User: A histidine on a helix sits amid the binding site of this target, a bacterial LpdD-like chaperone-like domain-containing protein.

Target: MKIRRAEDGFGPLGWDQDALPRPLREGQGRTGVALEVLAQGRDLVVRVTGGAAHVGAVAVCAGRSMADHAGPAGQVLVVPGHREGTLAAETAEAVARATGCTCAAVVGIHQDDATPAEIHAIVANVRAAVARLTEALRGGREEKR

Starting minibinder: SERRAAVRAALKSLLSEVYEDLQILGPDHSMKDLFSDPEIREELLELLIEEDGDLTEDDRELMEDVYASVAEEVLAER

Predicted complex (target, then binder):
């Protein structure tokens, strides 16, 4: 039995995992982050980690399809005591905007005793990784037209 | 001087970004205490030199001279 994933990266059943970008890394050492994208049928899940990986926040941003109401662009759930909500929301929104698909973003970043300069670098690295991902995903979707 | 104003503006831009990033992912510490810590100040000035294409180690004395007042401005804008 064959799945229609191998022929164009986005078929009738949605994304082909093998056509999605491989895991991305940005930065090195204590400020390095990793970003993974996973097919969820016609939609996407993105995982962002740095330092001690975990789940600090989850955000969902609906694609431009017929969700069709004036509701918020996304929803954010933050694990008590964690602060990754803004990054999760930004990530989900960026991917949803770039692809038109619903995106769930799961973010967990923790580095013991991170300094202000290190936190600044971590945030920049997440944003750079997301930008690289969205650039790659736009290329994959342009042929859908 | 024009150089002093340029250093001041670059430092303010960096400290404003750091402030916002700390709200995004940082600890629940006093921002005043963090910006006042000498080790943190040193690290931030090194970062400014790394990120700003026009500033060098030759500008360090000016950076140190304006740091406290710039930090106060960033905090007061809250």
């Amino acid at each position: 039995m064959k799945i229609r994933r191998a022929e164009d990266g986005f078929g009738p059943l949605g994304w082909d995992q093998d056509a999605l970008p491989r895991p991305l890394r940005e930065g090195q050492g204590r400020t390095g982050v990793a970003l993974e994208v996973l097919a969820q049928g016609r939609d996407l899940v993105v995982r962002v980690t740095g330092g001690a990986a975990h789940v600090g926040a989850v955000a969902v941003c609906a694609g431009r399809s017929m969700a069709d109401h004036a509701g918020p662009a996304g929803q954010v759930l933050v694990v008590p005591g964690h602060r990754e909500g803004t990054l999760a929301a930004e990530t989900a929104e960026a991917v949803a905007r770039a692809t038109g698909c619903t995106c769930a973003a799961v973010v967990g970043i923790h580095q013991d005793d991170a300094t202000p300069a290190e936190i600044h670098a971590i945030v920049a690295n997440v944003r750079a990784a997301v930008a690289r991902l969205t650039e790659a995903l736009r290329g994959g979707r342009e042929e859908k037209r | 001087s024009e150089r002093r104003a340029a250093v001041r503006a670059a430092l303010k831009s960096l400290l404003s970004e750091v402030y916002e990033d700390l709200q995004i992912l940082g600890p629940d510490h006093s921002m005043k205490d963090l910006f006042s810590d000498p080790e943190i100040r040193e690290e931030l000035l090194e970062l400014l030199i790394e990120e700003d294409g026009d500033l060098t180690e030759d500008d360090r004395e000016l950076m140190e001279d304006v740091y406290a007042s710039v930090a106060e401005e960033v905090l007061a804008e809250r």

How do they meet?

Expert: That histidine, target His120, touches binder helices 1 and 3. Nearby, target Pro116, Leu87 and Val123 offer nonpolar surface, while Arg83 and Arg127 offer positive charge. All structures and outcomes here are computed, not measured. Each step alters the current lead, initially the starting design.

User: Binder Asp21, in helix 1, hydrogen-bonds to target His120, touches Val123 and forms a salt bridge with Arg127. Say we engineer D21T: predicted gain, loss, or no real change in binding?

Expert: A large predicted loss, with no reliable placement of the binder. Threonine removes the charge, and its branching near the backbone may suit this helix poorly.

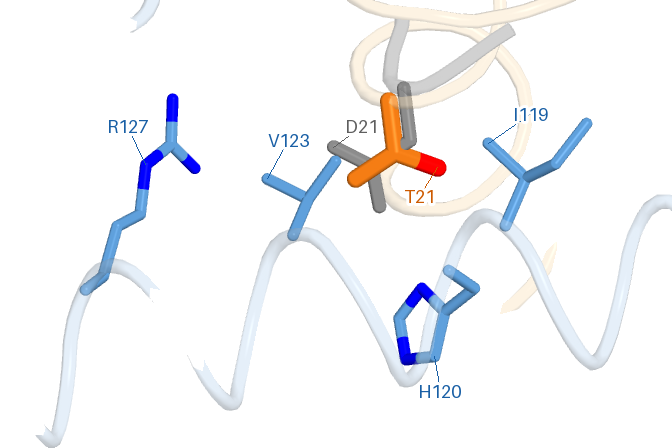
D21T beside target His120, Val123 and Arg127, with the old side chain gray, the new one orange and target residues blue. Here and below, any dashes link polar atoms that lie close in one sampled model; the discussion ignores those that don't recur across predictions.

User: In a binder loop, Gly26 makes a backbone hydrogen bond to target Arg83, and Asp28 pairs with that arginine's charge. With G26Y and D28W, would predicted binding remain the same?

Expert: No, it would fall sharply. Tyr26 meets target Ile119 and Trp28 grazes Ala114. Binder Pro27 now touches Arg83, but both bonds disappear, as does one from binder Gln23. The new packing probably cannot replace them.

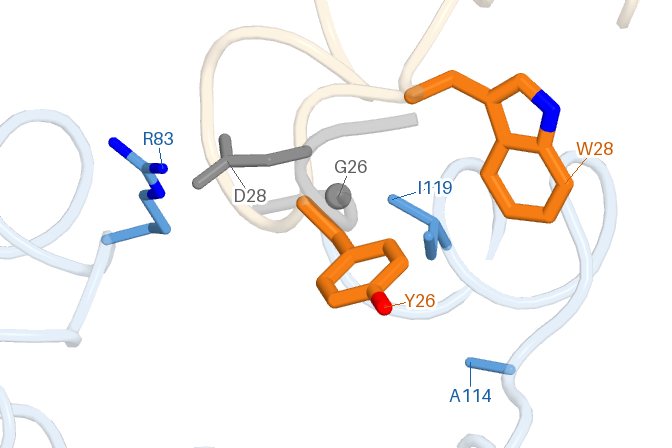
G26Y and D28W with target Arg83, Ala114 and Ile119.

User: Binder Leu25 ends helix 1, nestled among target Glu84, Leu87, Ile122 and Val123. Will L25K let the modelled binder engage more strongly?

Expert: No, far less strongly, and no dependable complex emerges. Burying a charge in this mostly nonpolar pocket is likely costly.

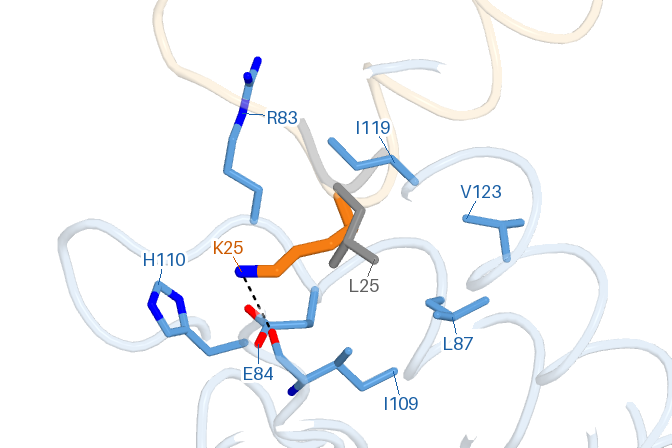
L25K among target Glu84, Leu87 and Val123.

User: Binder Glu17, in helix 1, rests against target His120. Is E17D a predicted gain or loss?

Expert: Seemingly a wash, so it is not kept. The shorter aspartate hardly reaches His120, suggesting that this contact contributes little.

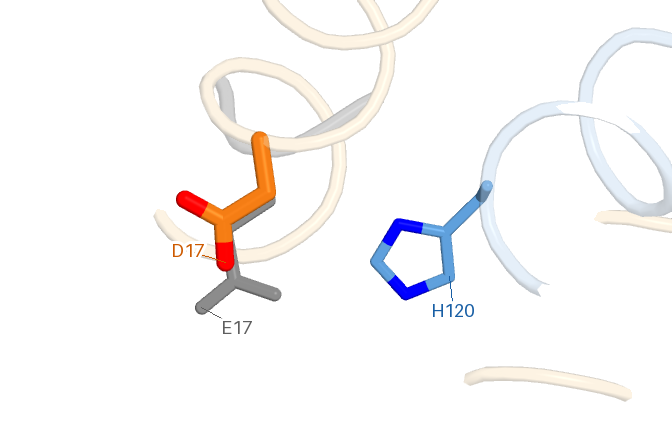
E17D beside target His120.

User: Binder Ile24, in helix 1, covers target Thr86, Leu87 and Val123, while Gly26 bonds to Arg83. Say we introduce I24D and G26R: what is predicted?

Expert: A large loss, leaving the binder's position uncertain. Aspartate on nonpolar surface or arginine near target Arg83 could each be responsible.

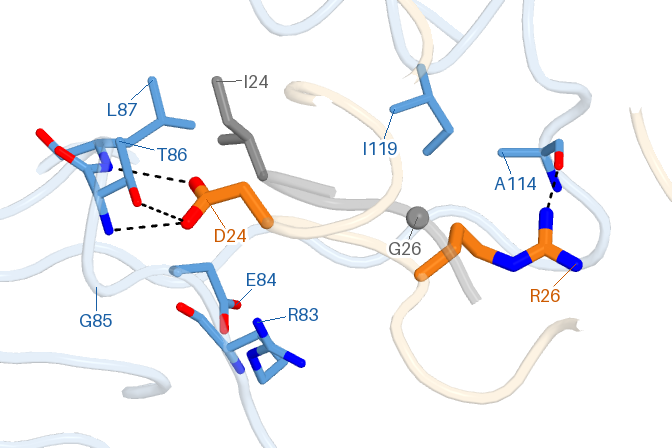
I24D and G26R with target Arg83, Thr86 and Leu87.

User: If I24L, at that same Thr86, Leu87 and Val123 patch, were the only difference, would predicted binding hold?

Expert: No, it would decrease. Leucine touches the same residues, while binder Leu25 gains target Ile109 and binder Leu14 loses His120. The contacts offer no clear explanation, though isoleucine's shape may fit better.

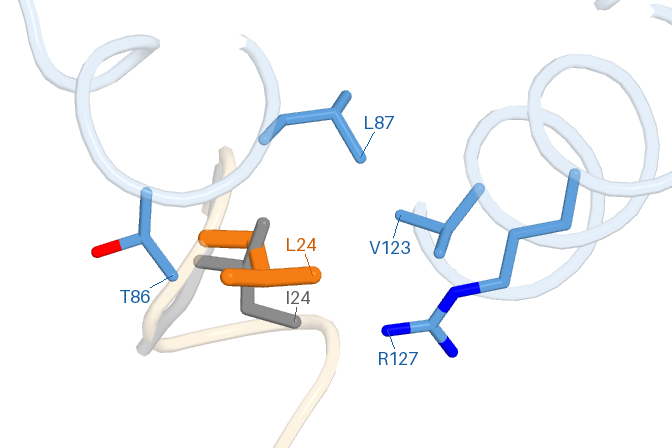
I24L against target Thr86, Leu87 and Val123.

User: Back at binder Asp21, which links target His120 and Arg127, will D21N strengthen predicted binding?

Expert: No, it weakens it. Asparagine hydrogen-bonds to both and still touches Val123, but it is neutral, so the missing salt bridge is the likely cost.

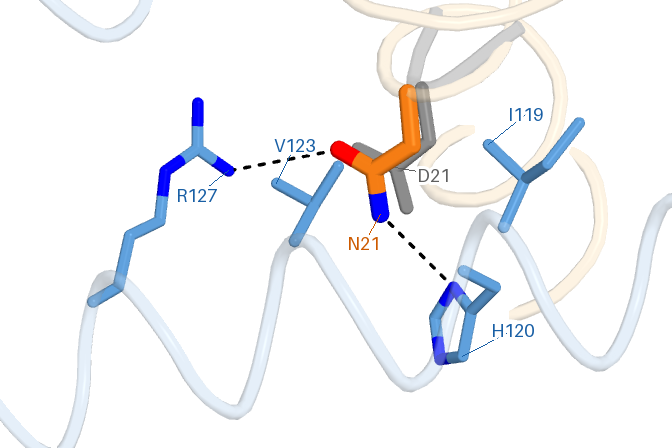
D21N with target His120, Val123 and Arg127.

User: Binder Ile24 and Leu25 both lie against target Leu87 and Val123. Is I24H with L25Y a gain or a loss?

Expert: Seemingly a large loss, with no convincing predicted complex. The rigid, partly polar rings may fit this patch badly, though neither can be blamed individually.

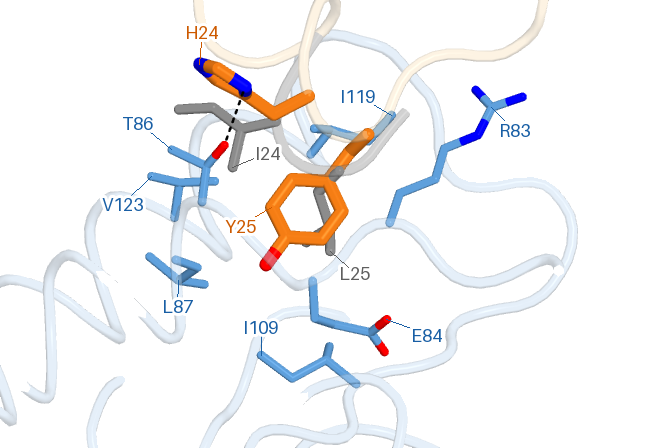
I24H and L25Y near target Thr86, Leu87 and Val123.

User: Binder Asp21 and helix 3's Glu51 both hydrogen-bond to target His120. Say we engineer D21A and E51L: gain, loss, or neither?

Expert: Neither is predicted, and the current lead stays. Ala21 contacts target Ile119, His120 and Val123, while Leu51 skims His120. Binder Leu47 leaves His120, but binder Glu17 now hydrogen-bonds to it, and Glu20 pairs with target Arg127. These neighboring acids may take over the aspartate's role.

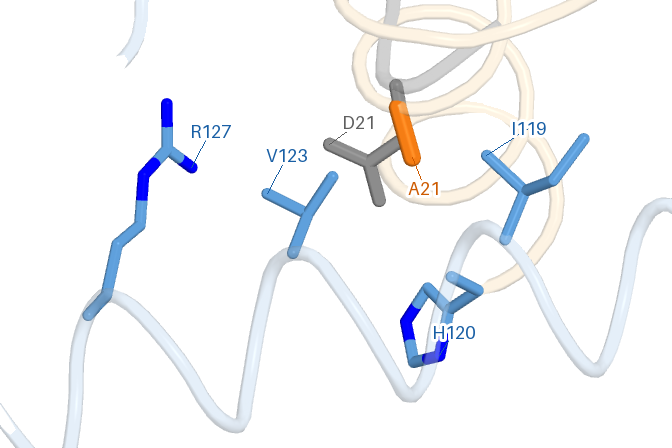
D21A with target Ile119, His120, Val123 and Arg127.

User: Binder Val18, in helix 1, sits against target Pro116 and His120. With V18R alone, would predicted binding stay the same?

Expert: No, it would drop steeply, with no trustworthy arrangement. A long, charged side chain probably cannot fit where valine does.

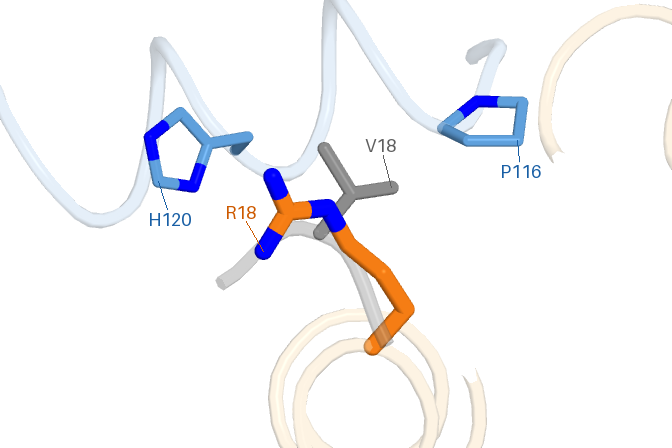
V18R beside target Pro116 and His120.

User: Binder Leu44, in helix 3, contacts target Ala117. Will L44E make the modelled binder engage more strongly?

Expert: No, far less strongly. Glutamate only brushes Pro116 and Ala117; binder Leu14 loses His120, though Leu25 gains target Ile109. These nonpolar target side chains presumably offer a charge nothing in exchange for shedding water.

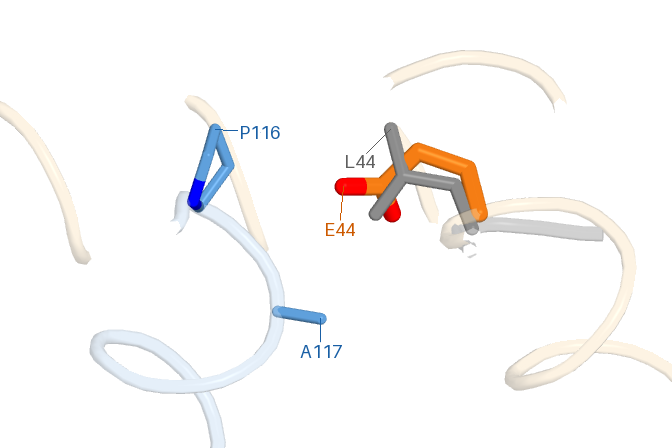
L44E near target Pro116 and Ala117.

User: Binder Glu43, in helix 3, hydrogen-bonds to target Thr115 and touches Ala117. Is E43I a predicted gain or loss?

Expert: Seemingly neither, and it is dropped. Isoleucine still meets Thr115, while binder Leu14 and Leu44 lose their contacts. The hydrogen bond appears dispensable.

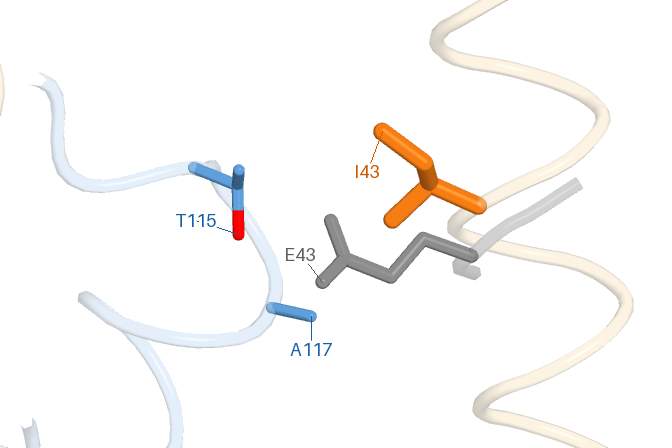
E43I beside target Thr115 and Ala117.

User: Binder Gly26 bonds to target Arg83, and Ile40, in helix 3, leans on target Pro116. Say we make G26D and I40A: what is predicted?

Expert: A loss. Ala40 keeps Pro116, but Asp26 finds no lasting partner and binder Leu14 leaves His120. The loop may need glycine's flexibility, although the smaller Ala40 could also matter.

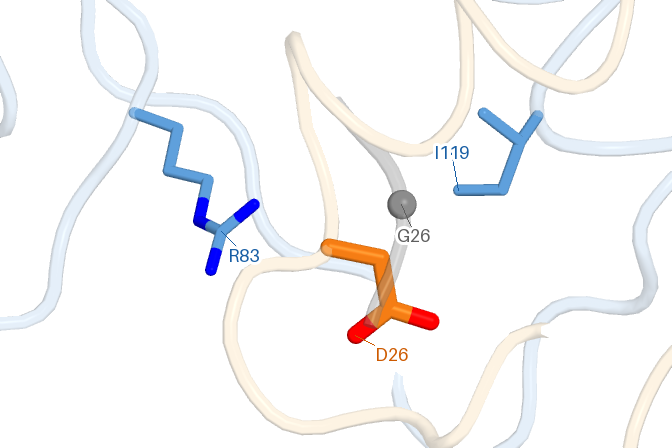
G26D near target Arg83 and Ile119.

User: Binder Ile40 touches target Pro116, and Glu43 touches Thr115 and Ala117. If I40T and E43D were the only differences, would predicted binding remain the same?

Expert: No, it would increase, and both enter the current lead. Thr40 retains Pro116, while Asp43 scarcely reaches Thr115 and Ala117. The contacts do not explain the gain, and neither change can be credited alone.

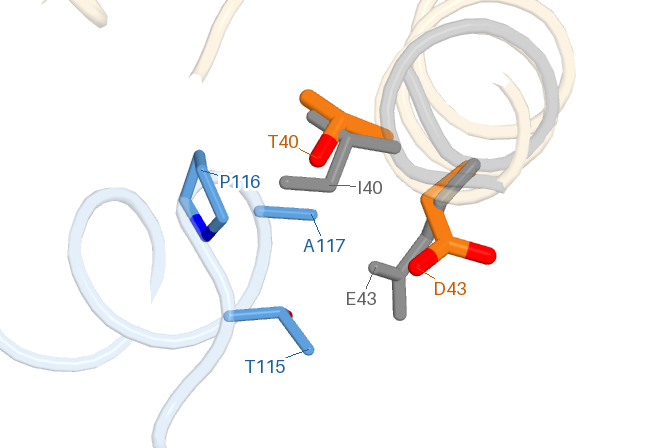
I40T and E43D with target Thr115, Pro116 and Ala117.

User: Binder Leu14, in helix 1, now only grazes target His120, and Leu44 lies by Ala117. Will L14I with L44P strengthen predicted binding?

Expert: No, it weakens greatly, with no credible placement. Proline probably disrupts helix 3, though its effect is not isolated.

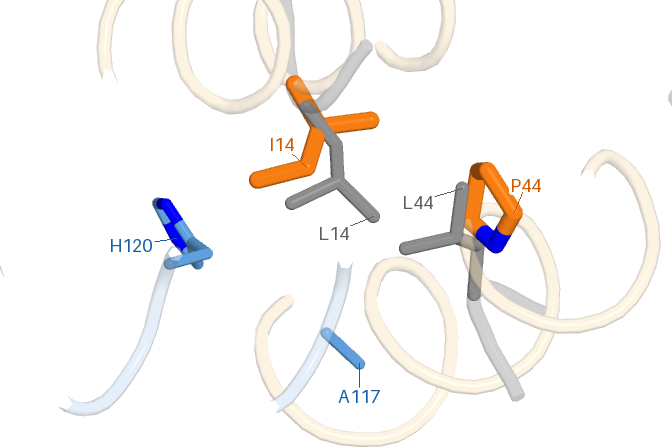
L14I and L44P near target Ala117 and His120.

User: Binder Gln23, in helix 1, hydrogen-bonds through its backbone to target Arg83. Is Q23V a predicted gain or loss?

Expert: Seemingly a gain, and it joins the current lead. Valine keeps that bond, while binder Leu22 loses its own to Arg83. No added contact accounts for the improvement.

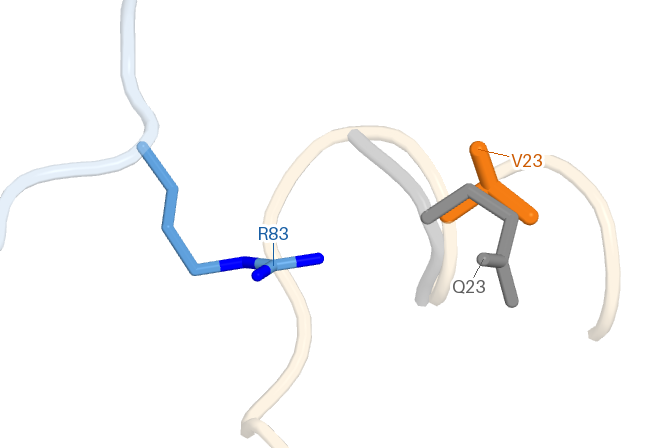
Q23V beside target Arg83.

User: Binder Leu34, in helix 2, rests on target Pro116 in the current lead. Say we engineer L34I: gain, loss, or no real change?

Expert: No real change is predicted, so leucine stays. Isoleucine also touches Pro116, suggesting that either shape serves.

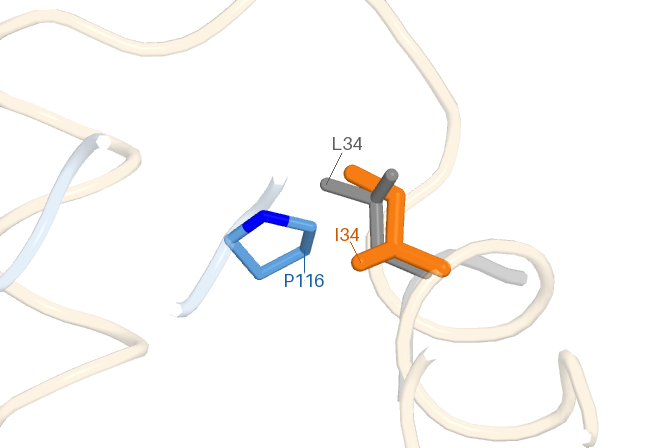
L34I against target Pro116.

User: Which design comes out best?

Expert: The one carrying I40T, E43D and Q23V, predicted to bind far better than the start: SERRAAVRAALKSLLSEVYEDLVILGPDHSMKDLFSDPETREDLLELLIEEDGDLTEDDRELMEDVYASVAEEVLAER

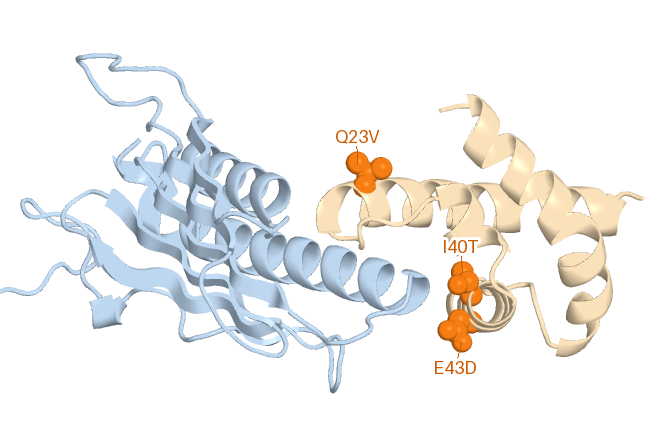
The final complex, target pale blue and binder pale orange, with side chains that differ from the start as orange spheres.

User: What does this target want from a binder?

Expert: The predictions favor an aliphatic face on binder helix 1: Val18 and Leu22 against target Pro116, Ile24 over Thr86 and Leu87, and Leu25 between Leu87 and Val123. Binder Leu34, Thr40, Leu44 and Leu47 extend the packing across target Pro116, Ala117 and His120.

They also favor an acid reaching target Arg127, supplied by binder Asp21, which bonds to His120 too, and backbone hydrogen bonds to target Arg83 from binder Val23 and Gly26. Binder Thr40 and Asp43 are favored as a pair, while positions 17, 34 and 43 tolerate some variation.

They disfavor charges at binder positions 18, 25 and 44, threonine or asparagine at 21, and even leucine at 24. Replacing Gly26 or putting proline in helix 3 also looks risky, although that evidence comes only from paired changes.